A single lysine, midway along a helix, lay at the centre of this binding site, where side chains from both helices of a 73-residue minibinder converged on it. The target was a YpoC-like domain-containing protein from Bacillaceae. All structures and binding outcomes described here came from computational prediction, and none was measured in an experiment.

Target sequence: MDNQLIIPFLEELELEGLNENVDQAISNLLSDWERIKVELEGLYRNRDQKSTLQGMKKGIGLFIQFLYWSNDRQINSKEPILINHLVITPVNLDERLAYILSRPNLFHSYRQLSELMTEQAKQYAKKNIVKKRLNQKG

Starting binder sequence: MEERREEAWELLIRLIRIMDLFDEFQRREIRRFYRNPGNEEEEEEFEEIEEIFSFIDRFLFSIFQALLRLVLQ

Folding the sequences together gives this model.
Amino acid sequence: MDNQLIIPFLEELELEGLNENVDQAISNLLSDWERIKVELEGLYRNRDQKSTLQGMKKGIGLFIQFLYWSNDRQINSKEPILINHLVITPVNLDERLAYILSRPNLFHSYRQLSELMTEQAKQYAKKNIVKKRLNQKG
Amino acid sequence: MEERREEAWELLIRLIRIMDLFDEFQRREIRRFYRNPGNEEEEEEFEEIEEIFSFIDRFLFSIFQALLRLVLQ
């Protein structure tokens, strides 16, 4: 089965290719996410649904970039987004991300996106430490 | 001291294995909910289970981060 993501607002995500060191790009991405997360929590508190939807689209874009970059993959804007070949991913990524993409304005979708970001940071940190340990032994 | 740093590395690797086992446990326990999300009773139960699993996951990760600081300083 082809696990191509159905993203009705794909062009709005503003997905970018990696043009710098991957660790620095991910660090910058996570800083951006922290700013967006703070903004979104305020917007949900004020019930500003239009602004929350735009913020969620930005956050989803960051997460997709994080997924690809942490798996040593480049995003090509002319190709579909595929997740079934990614090595490090959050638990149950396909169901959870599909839920978010179908209902991006819901607060539960924001909570799930925030969890996915933290879980991917965990997976990336584990990957890096295992690699560093192997290099020390090797 | 290399011996103390080596012991911290071994603990970190063991913790990573524990975190992976918990990820696998979570996958088995919560996948059924996402297959049928329209049931109100199951949705409430899922939220409670999800909160518990999220707490455990964050706790394990906080220990991982503490060990990481010890081995990288």
């Amino acid at each position: 089965m082809d696990n191509q993501l159905i993203i009705p607002f794909l062009e709005e995500l503003e997905l970018e290719g990696l043009n710098e060191n991957v660790d620095q790009a991910i660090s910058n991405l996570l800083s951006d996410w922290e700013r967006i997360k703070v903004e979104l929590e305020g917007l949900y508190r004020n019930r500003d649904q239009k602004s929350t939807l735009q913020g969620m689209k930005k956050g989803i874009g960051l997460f997709i970039q994080f997924l690809y970059w942490s798996n040593d993959r480049q995003i090509n804007s002319k190709e579909p987004i595929l997740i079934n070949h990614l090595v490090i991913t959050p638990v149950n990524l396909d169901e959870r991300l599909a839920y978010i993409l179908s209902r991006p304005n819901l607060f539960h979708s924001y909570r799930q996106l925030s969890e996915l970001m933290t879980e991917q940071a965990k997976q990336y940190a584990k990957k890096n430490i295992v690699k560093k340990r192997l290099n020390q032994k090797g | 001291m290399e011996e103390r740093r080596e012991e911290a590395w071994e603990l970190l690797i063991r913790l990573i294995r524990i975190m992976d086992l918990f990820d696998e446990f979570q996958r088995r326990e919560i996948r059924r909910f996402y297959r049928n999300p329209g049931n109100e009773e199951e949705e409430e139960e899922f939220e409670e289970i999800e909160e518990i699993f999220s707490f455990i996951d964050r706790f394990l990760f906080s220990i991982f981060q503490a060990l990481l600081r010890l081995v990288l300083q």

That lysine, K122, formed salt bridges with the binder's D23 and D57 and packed against its M19 and F61. At one end of the site, the binder's W9 lay against the target's I129, K132, R133 and Q136, while E6 and E10 paired with R133. At the other, the binder's R27, R31 and Y34 met the target's V91, N92, E95 and R96.

Below, residues numbered above 90 belong to the target, and lower numbers to the binder unless stated otherwise. Each candidate was made from and compared with the current lead, initially the starting design.

## Candidate 1: positions 30, 60 and 61

The combination of I30Y, L60I and F61Y was predicted to bind far more tightly and became the current lead. On the first helix, I30 had only grazed N92, whereas the longer tyrosine packed against V91, N92 and R96 and hydrogen-bonded to R96. On the second helix, Y61 kept the contact with K122 and added A121, while neither residue at position 60 engaged the target steadily. F33, E50 and E51 also picked up contacts around H108 and R111. Fuller aromatic coverage was a plausible cause, although no mutation was tested alone.

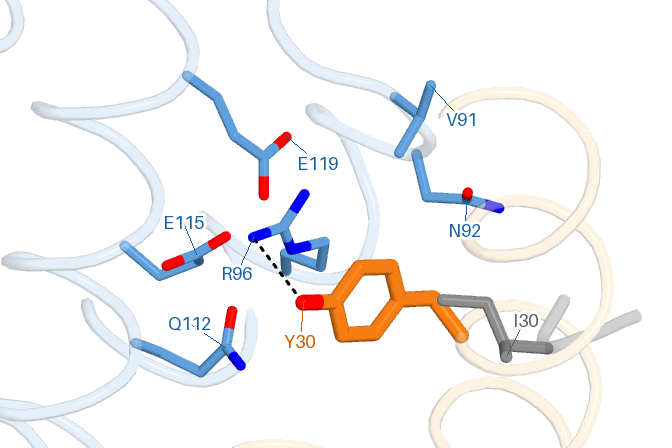
I30Y near V91, N92 and R96, with the old side chain in gray, the new one in orange and target residues in blue. Throughout, dashed lines are the polar contacts of just the one model drawn; the text goes by what most predictions agree on, which may be fewer bonds.

## Candidate 2: positions 6, 27 and 53

With E6K, R27K and F53W, predicted binding was weaker. Reversing the charge at position 6 removed its salt bridge to R133. K27 still rested on V91 but lacked the arginine's packing and backbone hydrogen bond with N92. W53 found no stable partner, and F33 left H108. The losses at either end of the site could each have contributed.

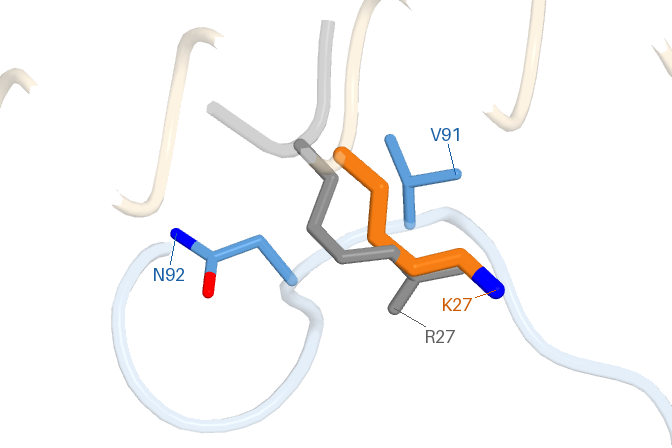
R27K beside the target's V91 and N92.

## Candidate 3: positions 6, 50 and 51

E6D, E50D and E51Y together were predicted to bind far more weakly. D6 kept its charge but lost R133, presumably because aspartate is one carbon shorter. D50 retained a hydrogen bond to Q112 but exchanged H108 for a salt bridge to R111, which Y51 now scarcely reached, having replaced the glutamate that paired with it. Y30 also lost its hold on V91, N92 and R96.

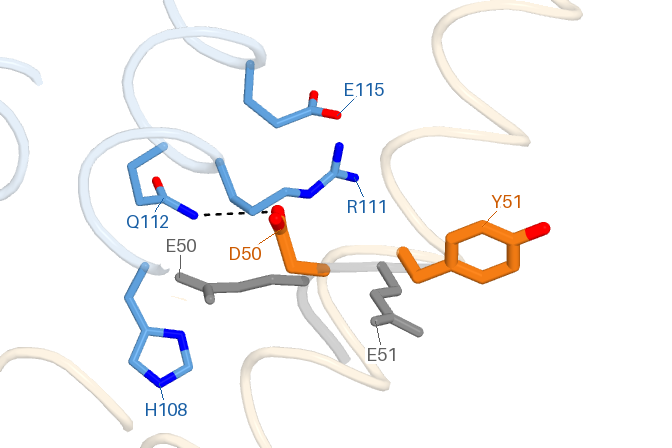
E50D and E51Y with the target's H108, R111, Q112 and E115.

## Candidate 4: positions 6, 33, 35 and 61

A candidate carrying E6N, F33H, R35M and Y61W was predicted to bind far more weakly. In the current lead, E6 paired with R133, F33 lay against H108, Y61 covered A121 and K122, and R35 had no regular partner. The variant could not be placed reliably on the target, so its contacts offered no explanation.

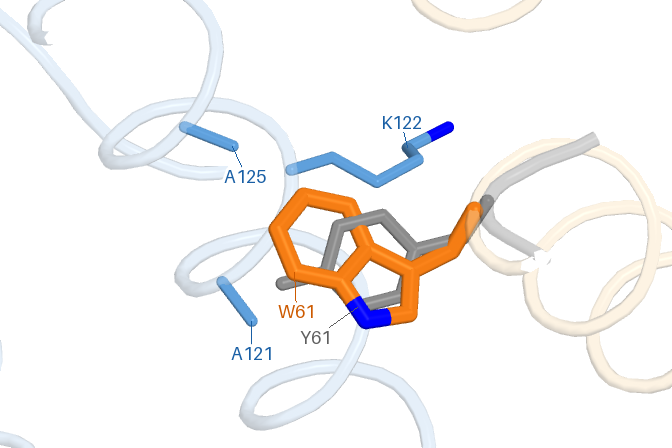
Y61W near A121, K122 and A125, with the variant overlaid on the earlier design's pose.

## Candidate 5: position 13

The single mutation I13E was predicted to bind more tightly and was carried forward. I13 had no lasting target contact in the current lead, whereas the glutamate formed a salt bridge with R133. An acidic side chain probably suited this exposed, positively charged neighbour better than a hydrocarbon did. Elsewhere, M19 gained packing against Q123, and I60 against K122.

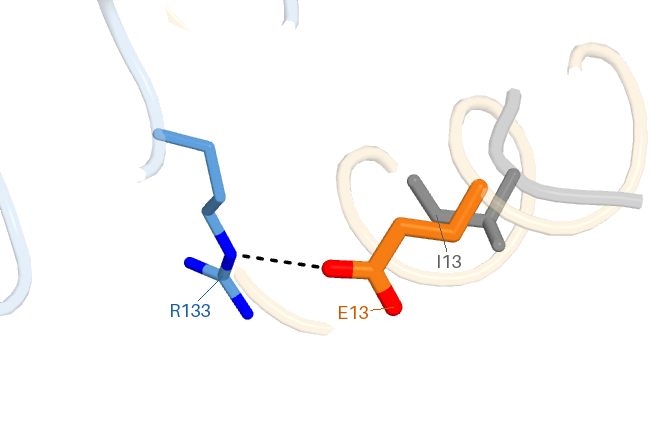
I13E beside the target's R133.

## Candidate 6: positions 7, 27 and 34

Introducing E7R, R27K and Y34F weakened predicted binding. Position 7 stayed clear of the target, and K27 remained on V91. F34 kept the tyrosine's packing against E95 and R96 and added Y99. However, Y30 slipped off V91 and N92, and M19 off Q123, so the cost may have arisen away from the mutated side chains.

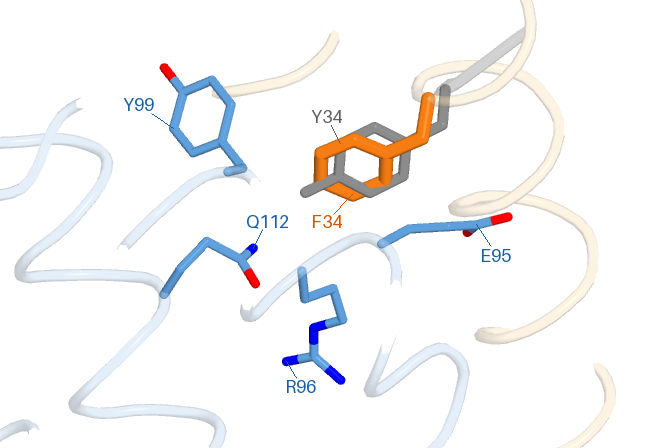
Y34F among the target's E95, R96, Y99 and Q112.

## Candidate 7: positions 6, 27, 34 and 50

The set E6D, R27E, Y34Q and E50Q was predicted to bind far more weakly. D6 again failed to reach R133, although E27 still lay on V91. Without a ring, Q34 only brushed N92 and E95, and the neutral Q50 lost the hydrogen bonds to H108 and Q112. Y30 no longer bonded to R96 either. With so much disturbed, no single mutation could be blamed.

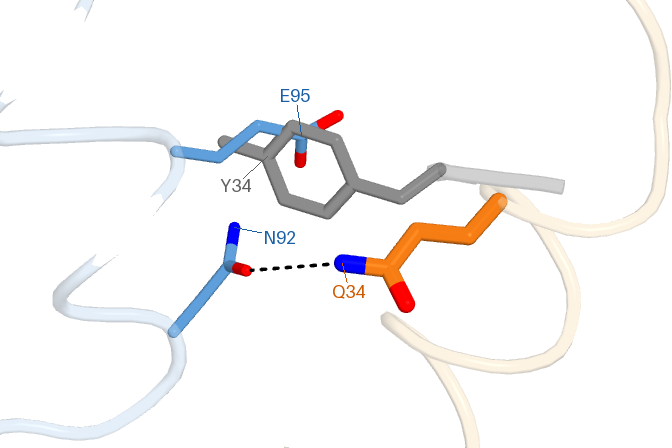
Y34Q near N92 and E95, with the old binder overlaid on the new pose.

## Candidate 8: position 27

On its own, R27K was predicted to bind more weakly. Both side chains packed against V91, so the local contacts did not explain the result. The visible losses were distant, with W9 releasing K132 and Q136, and M19 releasing Q123. Arginine's broad guanidinium group may have helped seat the helix in a way that lysine could not, and this mutation may have contributed to the outcomes of candidates 2 and 6.

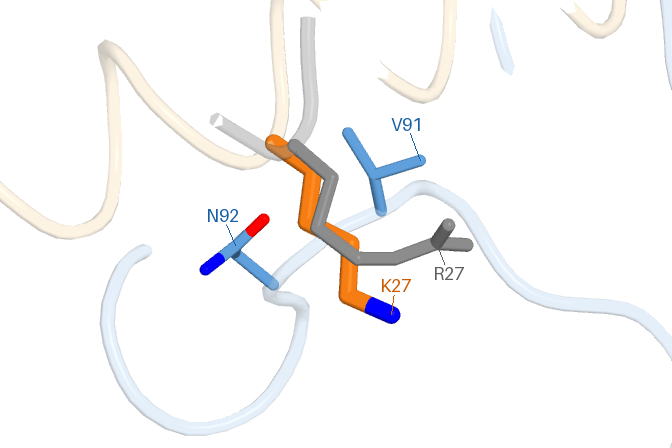
R27K with the target's V91 and N92.

## Candidate 9: positions 26, 50 and 53

Predicted binding fell sharply with Q26G, E50D and F53I. Q26 had lightly touched several residues, including V91, E119 and K122, and glycine, which also tends to destabilise helices, kept only a trace of contact with N92. I53 made no stable contact. D50 again left H108 for R111, while E51 lost its own salt bridge to that arginine and Y30 its hydrogen bond to R96. The shorter acid may have competed with E51 for the same partner.

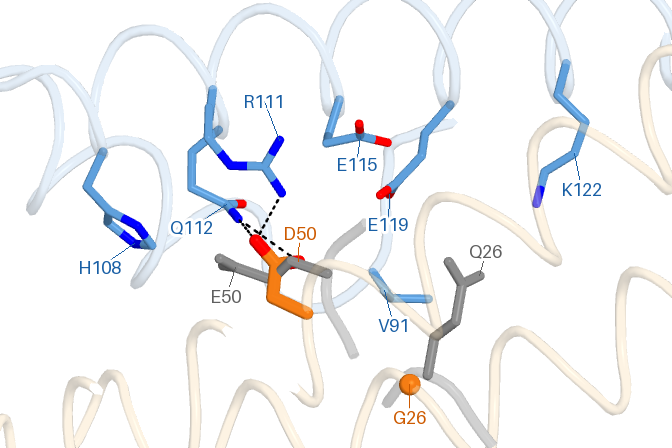
E50D and Q26G with target residues including V91, H108, R111 and Q112.

## Candidate 10: positions 12, 31 and 68

L12R, R31Y and L68K gave a candidate predicted to bind more weakly. Their own contacts hardly changed: R12 still packed on I129, position 31 stayed marginal to N92 and E95, and position 68 had no steady partner. W9 lost its hydrogen bond to Q136. Adding positive charge near the target's K132 and R133 may have been unfavourable, but the contacts did not establish this.

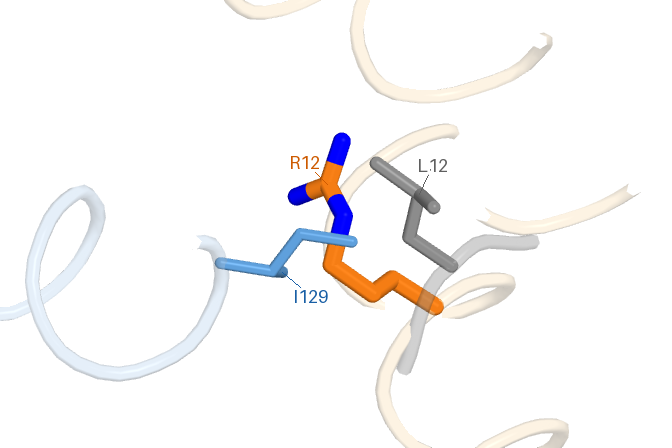
L12R beside the target's I129.

## Candidate 11: positions 30, 61, 68 and 72

Y30F, Y61M, L68A and L72M left predicted binding about the same, and the current lead was retained. F30 lost the tyrosine's hydrogen bond and packing, and M61 lay on K122 instead of A121 and A125. Meanwhile, A68 met I129, M72 packed on I129 and K132, and R35 paired with E95. These gains may have offset the losses, and neither tyrosine appeared indispensable in this combination.

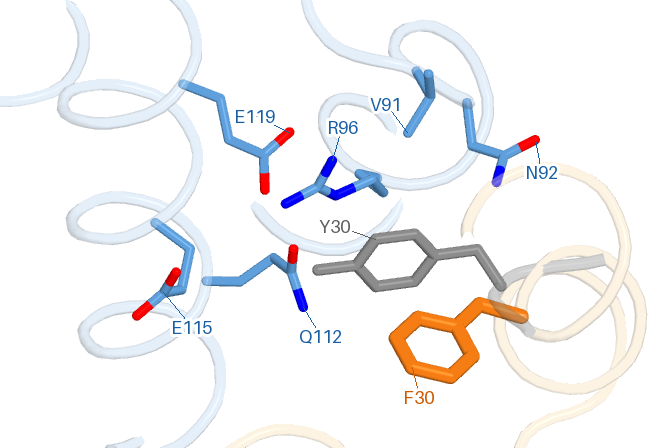
Y30F near the target's V91, N92 and R96.

## Candidate 12: positions 53, 58 and 61

The candidate with F53R, R58E and Y61V was predicted to bind far more weakly. R53 and E58 made only glancing contacts, like the residues they replaced. V61 touched K122 but no longer covered A121 and A125, and E50 lost its hydrogen bond to H108. Since M61 had also left those alanines with no overall penalty, their exposure alone was an unlikely explanation. Valine's poor fit in helices, or the altered charges, may have mattered.

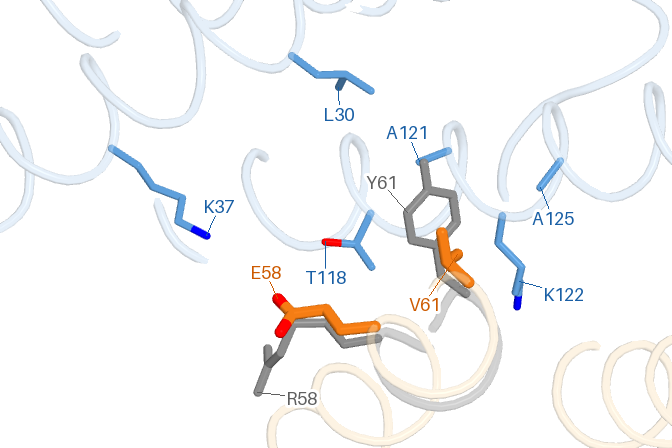
Y61V and R58E with target residues including T118, A121, K122 and A125.

## Candidate 13: positions 51, 53 and 58

Little changed in predicted binding with E51D, F53Y and R58V, which were not kept. D51 preserved the salt bridge to R111, suggesting that either acid could serve here. Positions 53 and 58 remained peripheral. New contacts from Q26 and Y30 to the middle of the site accompanied losses at W9 and M19.

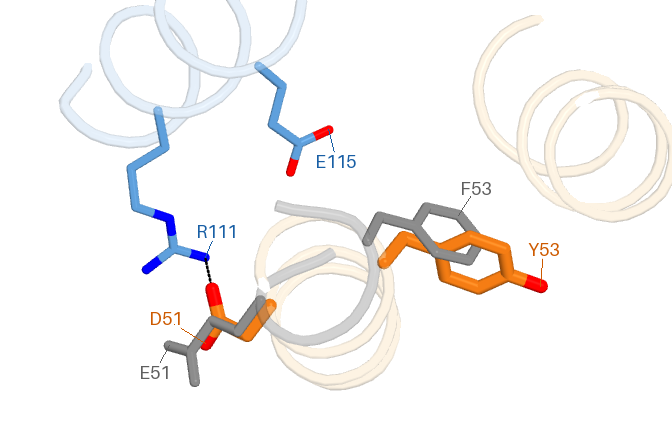
E51D and F53Y near the target's R111 and E115.

## Candidate 14: positions 13, 26, 34 and 54

Together, E13D, Q26L, Y34F and S54G were predicted to bind more weakly. D13 still paired with R133, F34 added Y99, and positions 26 and 54 stayed at the fringe of the interface. M19 lost Q123 and I60 lost K122, reversing the indirect gains of candidate 5. Glycine and aspartate may have loosened the helices, though the cause was not isolated.

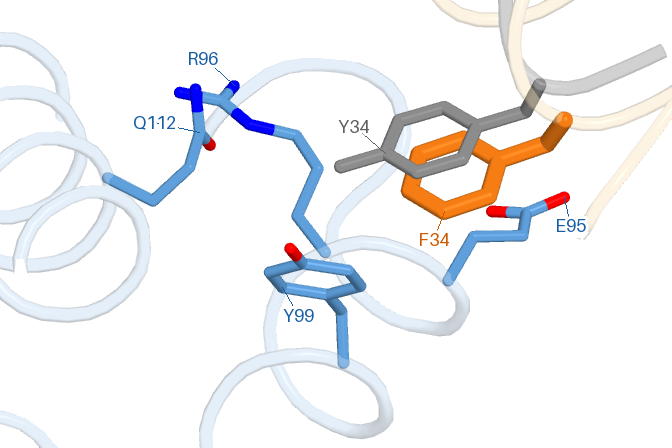
Y34F with the target's E95, R96, Y99 and Q112.

## Candidate 15: position 34

Y34F alone was predicted to bind about as tightly as the current lead and was not adopted at this step. The ring stayed against E95 and R96 and also met Y99, while E50 gained packing on H108. The hydroxyl therefore seemed dispensable, and the weaker predictions for candidates 6 and 14 probably involved their other mutations.

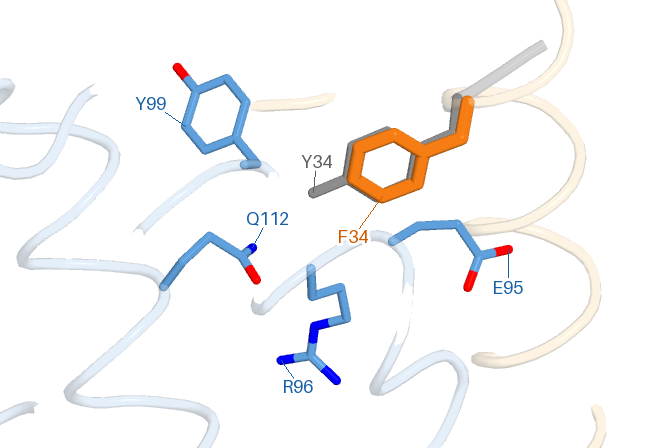
Y34F beside the target's E95, R96 and Y99.

## Candidate 16: positions 19, 34 and 57

Much weaker binding was predicted for M19Y, Y34A and D57S. The binder adopted a different pose, with Y19 on T118 and K122 in place of the methionine's K122, Q123 and K126. A34 had no ring to lay against E95 and R96. S57 gave up the salt bridge to K122, and relieving the aspartate's proximity to the acidic E115 and E119 evidently did not compensate for the combined changes.

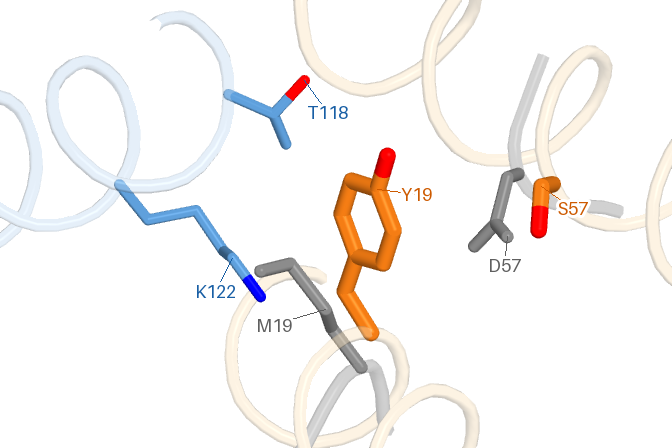
M19Y and D57S near T118 and K122, with the old binder overlaid on the new pose.

## Candidate 17: positions 12, 19, 28 and 34

L12A, M19S, R28E and Y34F were together predicted to bind more tightly, and this candidate became the current lead. The smaller A12 and S19 largely withdrew from I129 and from K122, Q123 and K126, respectively. Position 28 remained out of contact, and F34 again added Y99. On the second helix, L68 gained packing against A125 and N128. Trimming the first helix may have let the second settle closer, and R28E may have suited the many basic residues of the site. Y34F had been neutral alone, so the gain probably required at least one of the others.

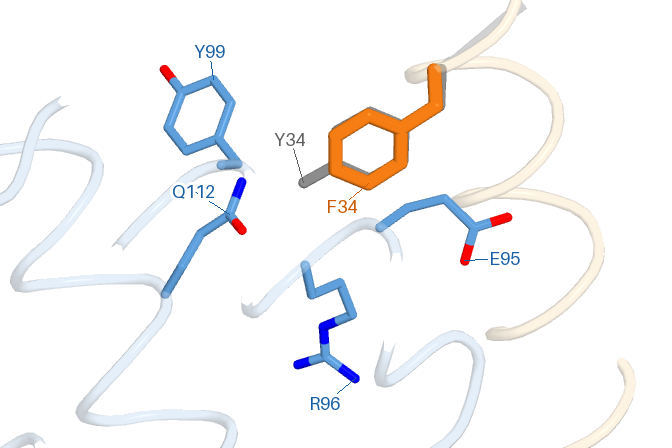
Y34F against the target's E95, R96 and Y99.

## Candidate 18: position 72

L72N made no appreciable difference to predicted binding and was not retained. In the binder's terminal loop, leucine packing on I129 gave way to an asparagine hydrogen bond with K132, while L68 lost contact with that lysine. This edge of the interface apparently accepted either chemistry.

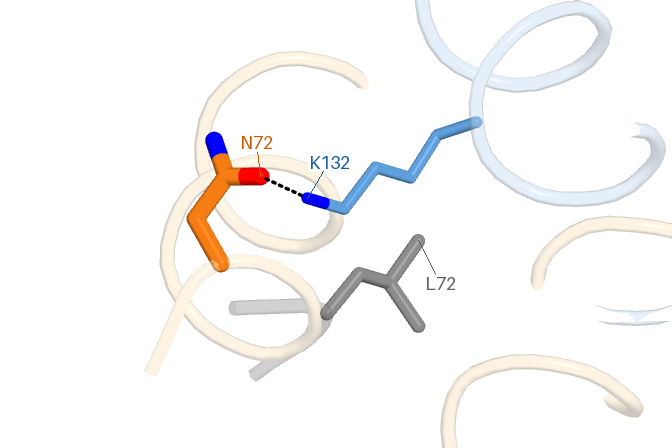
L72N beside K132, with the old binder overlaid on the new pose.

## Candidate 19: position 40

With E40P, predicted binding was essentially unchanged, and the current lead stood. Neither residue engaged the target. Position 40 lay near the start of the second helix, where proline is generally easier to accommodate than in the middle.

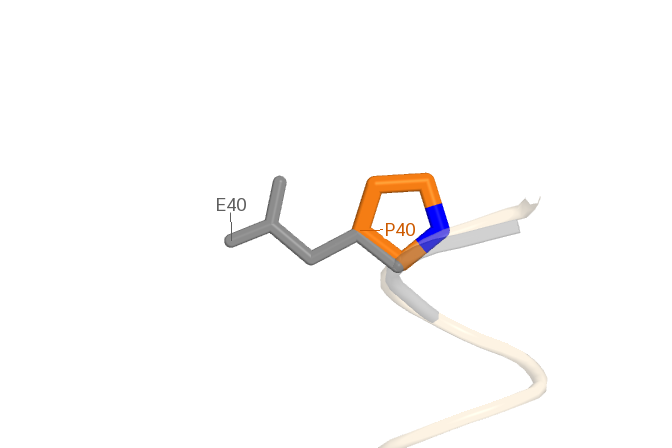
E40P, with no target residue close enough to be drawn.

## The resulting design and the site's preferences

Candidate 17 was the best design overall, with a confidently modelled interface and far tighter predicted binding than the start. It carried L12A, I13E, M19S, R28E, I30Y, Y34F, L60I and F61Y.

Final binder sequence: MEERREEAWELAERLIRISDLFDEFQREEYRRFFRNPGNEEEEEEFEEIEEIFSFIDRFIYSIFQALLRLVLQ

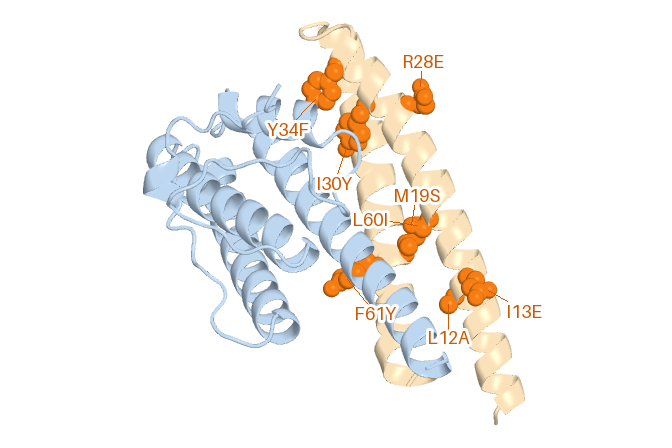
The final complex, with the target in pale blue, the binder in pale orange and side chains that differ from the start as orange spheres.

The predictions favoured acidic side chains facing the target's basic residues: E6 at R133, D20 at K126, D23 and D57 at K122, and either acid at position 51 for R111. Glutamate at position 13 helped on its own, although its salt bridge was not a steady feature of the final model. Glutamate also suited position 50, where it reached H108. Every candidate that replaced E6 or E50 was predicted to bind more weakly, though always alongside other mutations.

Between these charges, the models favoured aromatic and hydrophobic packing. Y30 and a ring at position 34 covered the patch from V91 to Y99, with arginine preferred over lysine at position 27. Y61, F64 and L68 lay along the stretch from A121 to K132, and W9 covered the end around R133 and Q136, although W9 and F64 were never varied. Small residues at positions 12 and 19 were compatible with tighter predicted binding, and positions 40 and 72 tolerated the changes tried.

The predictions argued against shortening E6 or E50, removing the ring at position 34 or the charge at position 57, placing glycine within the helices, and adding positive charge near K132 and R133. These warnings rested on combined mutations, so they were less certain than the individually tested preferences for E13 and R27.